Side-chain replacements in a nanobody against RSH1

The target is the putative chloroplastic GTP diphosphokinase RSH1 from Pentapetalae, possibly a single domain of it: MSSREFVDTITRDLLGSRVFVFTPGGEIKHLPKGATVIDYAYMIHTEIGNKMVAAKVNGNLVSPLHVLANAEVVEIITYNIVY

The starting binder is a 126-residue nanobody: QVQLQESGGGLVQAGGSLRLSCAASGNISNIVNMGWYRQAPGKERELVASITRVGITNYADSVKGRFTISRDNAKNTVYLQMNSLKPEDTAVYYCAADKLTLLGDDPLLEERKRYWGQGTQVTVSS

Computed backbone of the complex, before any changes:
Amino acid sequence: MSSREFVDTITRDLLGSRVFVFTPGGEIKHLPKGATVIDYAYMIHTEIGNKMVAAKVNGNLVSPLHVLANAEVVEIITYNIVY
Amino acid sequence: QVQLQESGGGLVQAGGSLRLSCAASGNISNIVNMGWYRQAPGKERELVASITRVGITNYADSVKGRFTISRDNAKNTVYLQMNSLKPEDTAVYYCAADKLTLLGDDPLLEERKRYWGQGTQVTVSS
Repeated sequence: MSSREFVDTITRDLLGSRVFVFTPGGEIKHLPKGATVIDYAYMIHTEIGNKMVAAKVNGNLVSPLHVLANAEVVEIITYNIVY
Repeated sequence: QVQLQESGGGLVQAGGSLRLSCAASGNISNIVNMGWYRQAPGKERELVASITRVGITNYADSVKGRFTISRDNAKNTVYLQMNSLKPEDTAVYYCAADKLTLLGDDPLLEERKRYWGQGTQVTVSS
């Protein structure tokens, strides 16, 4: 991520247009403002969204309808585990 | 209950285009994902494209670059624009909607239910 891209990302987050979250492995994912955990699961892949049985945000179980906030670490649990 | 009504299928020559529509009605609260699946004779139903409430899209590899899913939230309708059609795209196309319902007062206990349309035939002749 270039310095300009980083500044643009922070500016969009400050204006409230997007949210960013982390995978357990530290990868950054961007979603529209208002996106929930289930939206994140579908962003990874439709089958992950369809097969999600639980989710953790910062290590705590959350509803699929939990609204994402910046810098949260999101883990999606399916019975065909995908990390 | 959610009712899904597909339209826009038909017969088209290879290389042609079709636009499918799916209107959702009934108890449409907490629909988290909608999409299109297809089933050719003797094959299993497979994902074609899906779109979430906030506009996150997914496509099967076989249709990327040719098909576009979109939604009109005011009309509770999703669309599948199908370009550069091939005979291999011949199938019955089904609209699907995924709805979350909470079980009691615990937000961690929910039921996921998928609703299907009746299907619309798409036939691509060579």

The site combines a helical surface of the target, including I38, D39, Y42, M43, T46 and N50, with strand and loop residues such as M52, V53, P64 and L65. The binder's CDR1 lies against target I38 and Y42, its CDR2 runs along D39 to T46, and its CDR3 reaches N50 and the loop from L61 to L65.

Numbering is sequential along each chain, not by an antibody scheme. All structures and changes in binding are computed predictions, and none has been checked by experiment. Each trial is compared with the working design, the best one so far.

1. Replacing E with F at position 110, in CDR3, is expected to enhance affinity. The glutamate rests only on target P64, whereas the phenylalanine also reaches M52 and V53. A broad nonpolar ring probably suits this hydrophobic patch better than a carboxylate does. Binder L100 also gains contact with target I38. F110 enters the working design.

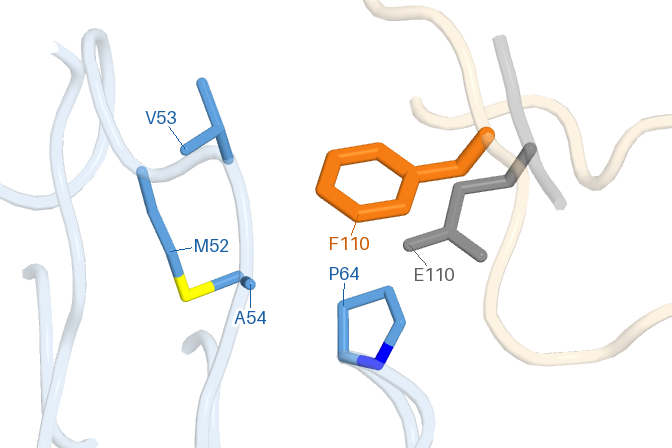
E to F at position 110, with the old side chain gray, the new one orange, and target M52, V53, A54 and P64 blue. Only one of the repeated predictions is pictured each time, with dashes for its possible hydrogen bonds; the text goes by what most predictions agree on, which may be fewer bonds.

2. With T to Y at position 52, in CDR2, the modelled interface deteriorates sharply. Tyrosine still lies against target Y42 but lacks the threonine's hydrogen bond to D39. Binder L47 and S50 also lose their contacts with target T46, suggesting that the bulky ring displaces its neighbours. T52 stays.

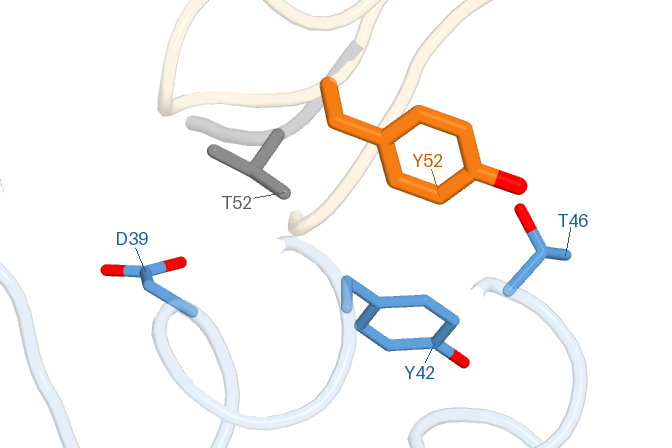
T to Y at position 52, with target D39, Y42 and T46.

3. N to L at position 58, in CDR2, is expected to reduce affinity. The asparagine forms hydrogen bonds to target T46 and the backbone of Y42. Leucine's side chain cannot make these and leans on target H45 instead, apparently a poor exchange. The working design keeps N58.

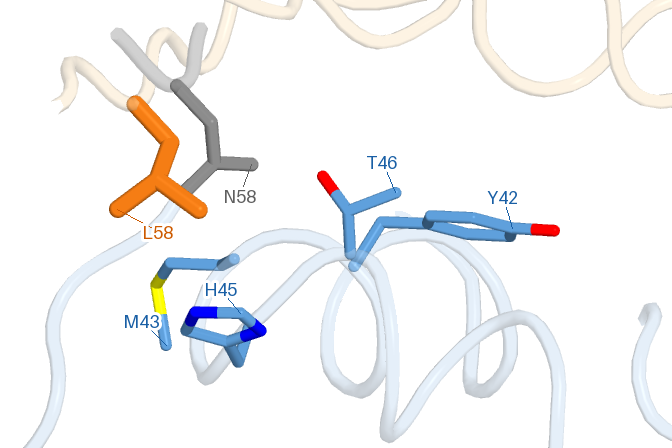
N to L at position 58, with target Y42, M43, H45 and T46.

4. This trial pairs S to A at position 50, in CDR2, with F to V at position 110, and the modelled interface deteriorates. Alanine lacks the hydroxyl that bonds to target T46, while valine keeps target P64 but gives up M52 and V53. Either loss could be responsible, and neither replacement is kept.

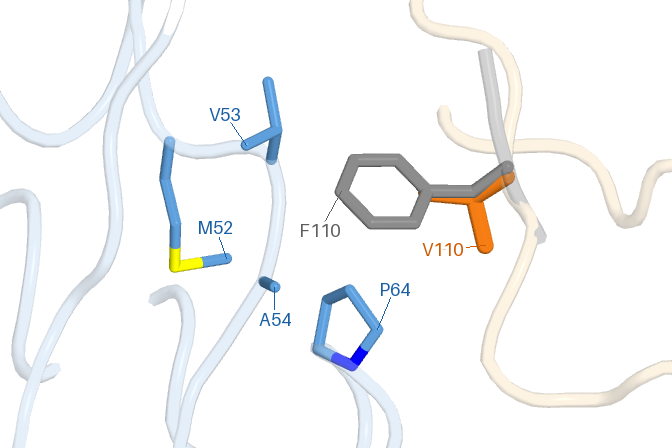
F to V at position 110, with target M52, V53, A54 and P64.

5. Changing V to W at position 32, in CDR1, is expected to reduce affinity. Tryptophan keeps the contact with target I38 and adds Y42. However, binder N33 and T52 come away from that tyrosine, and binder S50 loses its bond to target T46. The large ring may crowd an already occupied surface, and V32 remains.

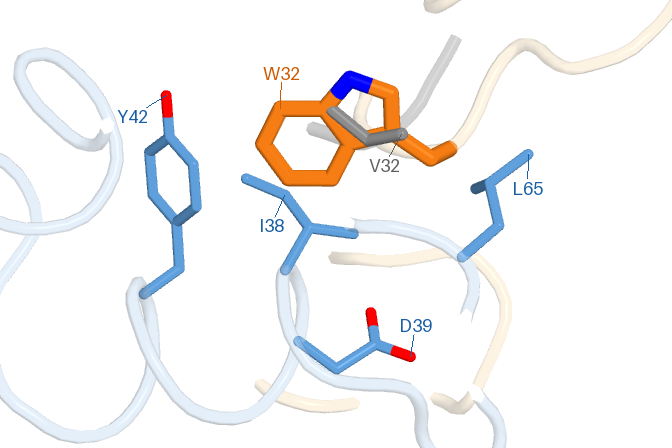
V to W at position 32, with target I38, D39, Y42 and L65.

6. After R to K at position 112, in CDR3, the modelled interface improves. Arginine bonds to the target backbone at G49, N50 and M52. Lysine keeps the M52 bond and the packing against N50, and also touches I38. Binder V32 and D98 now engage target Y42, perhaps because the slimmer side chain leaves them room, although binder T52 and R114 lose hydrogen bonds. K112 is carried forward.

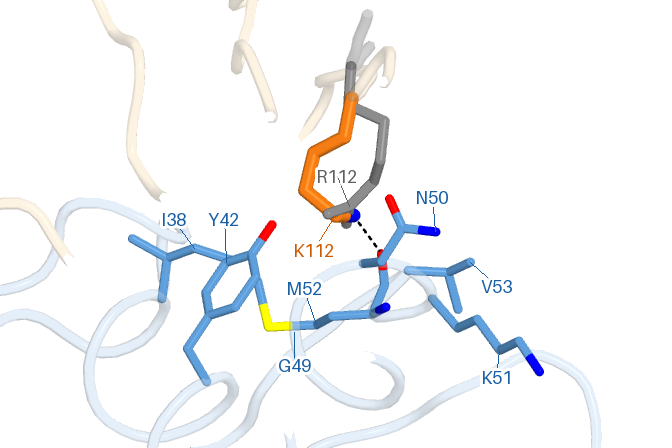
R to K at position 112, with target I38, Y42 and G49 through V53.

7. P to N at position 107, in CDR3, leaves predicted affinity about the same. Both residues only graze target S63 and P64, so this side chain seems to contribute little. The working design retains P107.

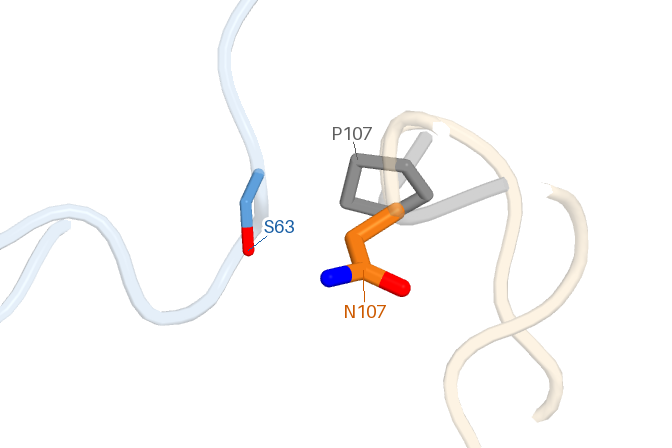
P to N at position 107, with target S63.

8. With D to S at position 98, in CDR3, the modelled interface holds steady. Serine preserves the hydrogen bond to target Y42 and trades the aspartate's packing on that ring for a bond to target N50. A small polar group appears sufficient, with or without a charge. D98 stays.

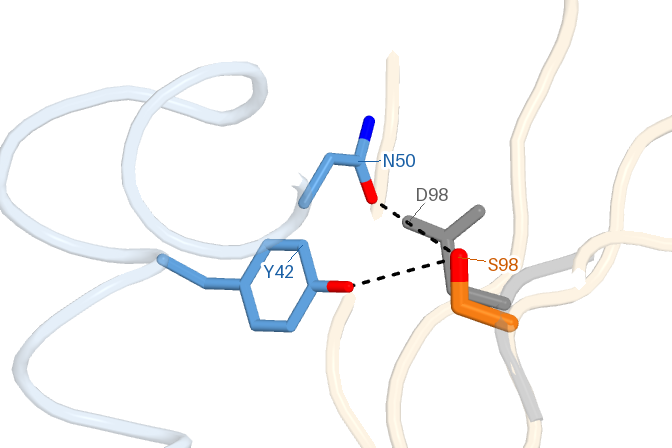
D to S at position 98, with target Y42 and N50.

9. F to L at position 110 is expected to reduce affinity greatly. Phenylalanine covers target M52, V53 and P64, but the leucine variant cannot be placed reliably on the target, so there are no new contacts to explain the result. F110 is retained.

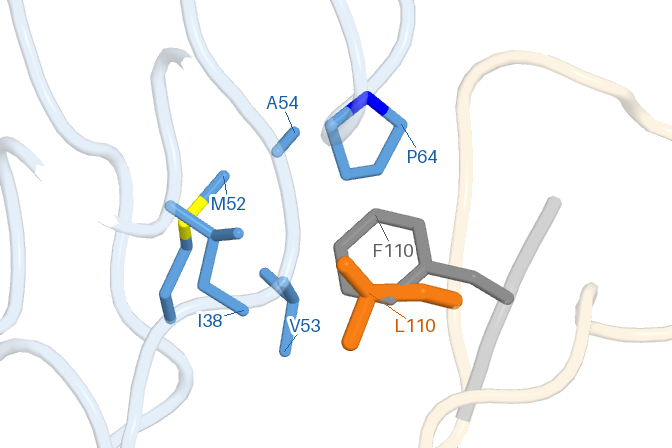
F to L at position 110, with target I38, M52, V53, A54 and P64.

10. When V to L at position 54, in CDR2, accompanies L to Y at position 102, in CDR3, the modelled interface deteriorates markedly. The new leucine keeps target A35 and D39 but loses P32. The tyrosine keeps target L65, adding P64 and a hydrogen bond to S63. Elsewhere, binder N58 loses its bond to target T46, and binder L100 leaves target I38. The larger side chains may shift the binder, but their effects cannot be separated. Both are dropped.

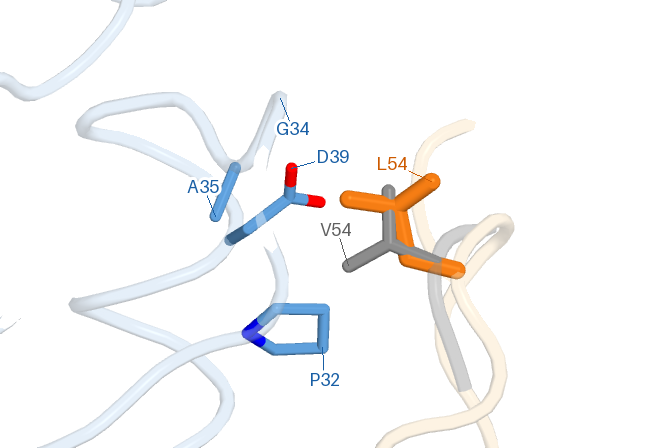
V to L at position 54, with target P32, G34, A35 and D39.

11. Replacing N with M at position 33, in CDR1, makes little difference to predicted affinity. Methionine rests on target Y42 as asparagine does and extends to T46. Binder L100 loses contact with target I38, which may offset that gain. N33 remains.

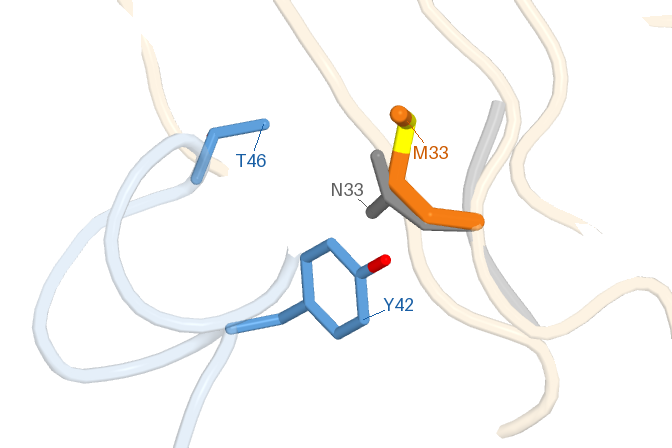
N to M at position 33, with target Y42 and T46.

12. F to V at position 110, now made alone, is expected to reduce affinity substantially. Valine touches target V53 and P64 and forms a backbone-to-backbone hydrogen bond with V53, but it does not reach M52. Binder S50 also loses its bond to target T46. The new backbone bond apparently cannot make up for the ring's coverage, and F110 stays.

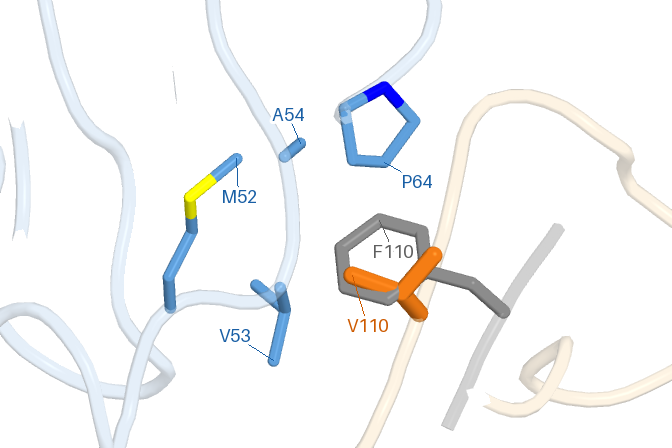
F to V at position 110, with target M52, V53, A54 and P64.

13. Shortening I to V at position 56, in CDR2, leaves predicted affinity essentially unchanged. Isoleucine touches target L31, P32, D39 and M43, and valine only M43. Either the extra packing matters little, or a restored hydrogen bond from binder T52 to target D39 compensates. I56 is kept.

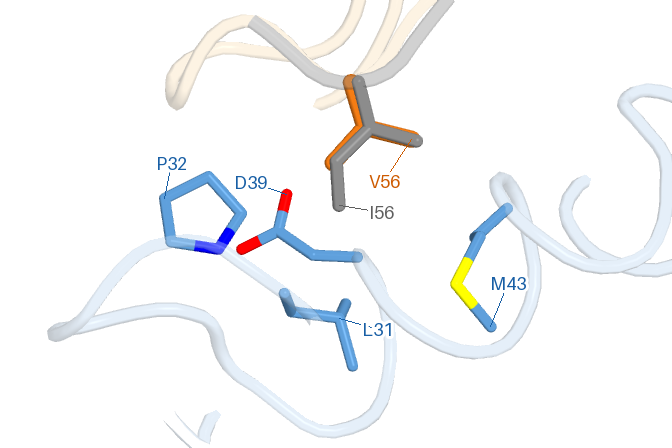
I to V at position 56, with target L31, P32, D39 and M43.

14. On changing F to M at position 110, the modelled interface deteriorates. Methionine lies against target P64 and L65, leaving M52 and V53. Together with the leucine and valine results, this suggests that the patch favors the ring's shape as well as its hydrophobicity. The working design keeps F110.

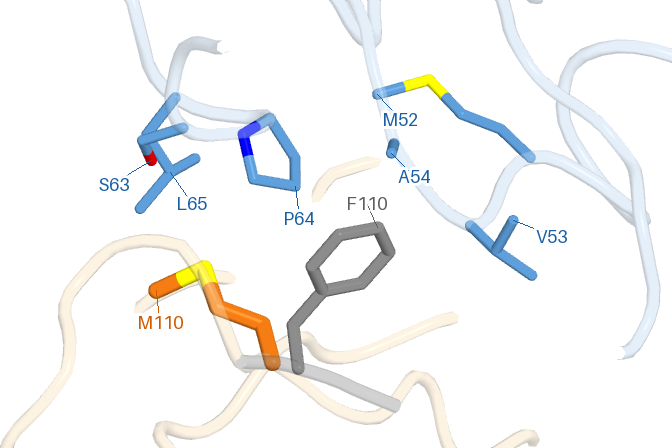
F to M at position 110, with target M52, V53, A54, S63, P64 and L65.

15. N to K at position 33 is expected to reduce affinity considerably. Lysine still touches target Y42, but CDR2 loosens: binder S50, I56 and N58 lose contacts with target T46, D39 and the Y42 backbone, respectively. Since the similarly long methionine is tolerated, the positive charge is a likelier cause than length. N33 stays.

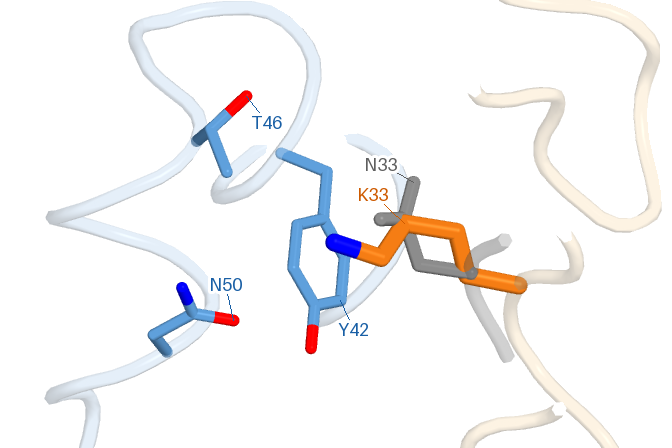
N to K at position 33, with target Y42, T46 and N50.

16. N to D at position 58 comes together with K to N at position 112, and the modelled interface improves. Aspartate keeps the hydrogen bond to target T46 and bonds to the backbone of T46 in place of Y42. Binder N112 gives up the lysine's contacts with target I38 and M52. It bonds instead to target Y42 and the G49 backbone, and through its own backbone to N50. Binder T52 regains its bond to target D39 and binder F110 reaches target A54, while binder R53 loses its salt bridge to D39. Short polar side chains may fit this surface more closely, though neither replacement can be credited alone. Both are kept.

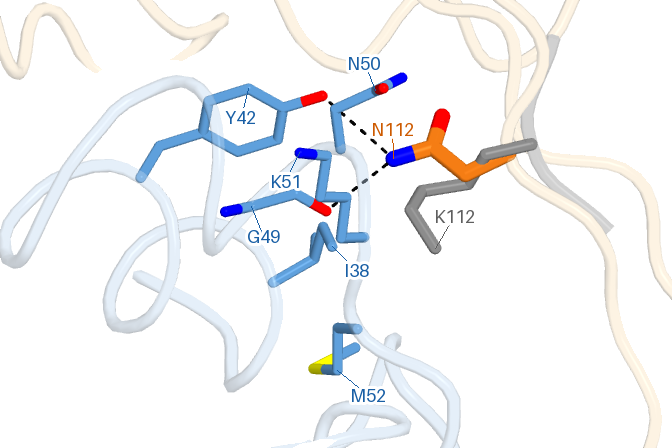
K to N at position 112, with target I38, Y42 and G49 through M52.

The best design overall carries D58, F110 and N112, and its predicted affinity is far better than that of the starting nanobody: QVQLQESGGGLVQAGGSLRLSCAASGNISNIVNMGWYRQAPGKERELVASITRVGITDYADSVKGRFTISRDNAKNTVYLQMNSLKPEDTAVYYCAADKLTLLGDDPLLFENKRYWGQGTQVTVSS

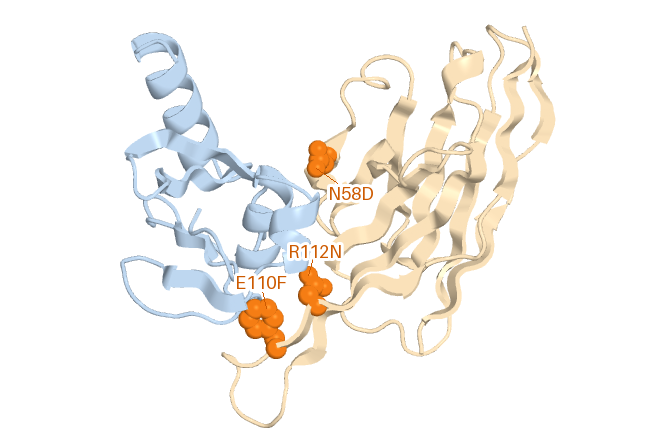
The final complex, with the target pale blue, the binder pale orange, and side chains that differ from the start as orange spheres.

Against this target, the predictions favor an aromatic anchor beside a network of hydrogen bonds. The clearest preference is for phenylalanine at binder position 110, spread over target M52, V53, A54 and P64. Glutamate, valine, leucine and methionine all fare worse there.

Along the helical surface, the predictions favor compact polar side chains on the binder: T52 for target D39, S50 and D58 for target T46, and D98 and N112 for target Y42. The support for D58 and N112 applies to the pair, and S50 is never varied alone. Binder positions 56, 98 and 107 tolerate the replacements tried without a predicted gain.

The models argue against large rings at binder positions 32 and 52, lysine at 33 and leucine at 58. Each of these costs contacts at other binder positions, so a replacement is best judged by its effect on the whole modelled interface.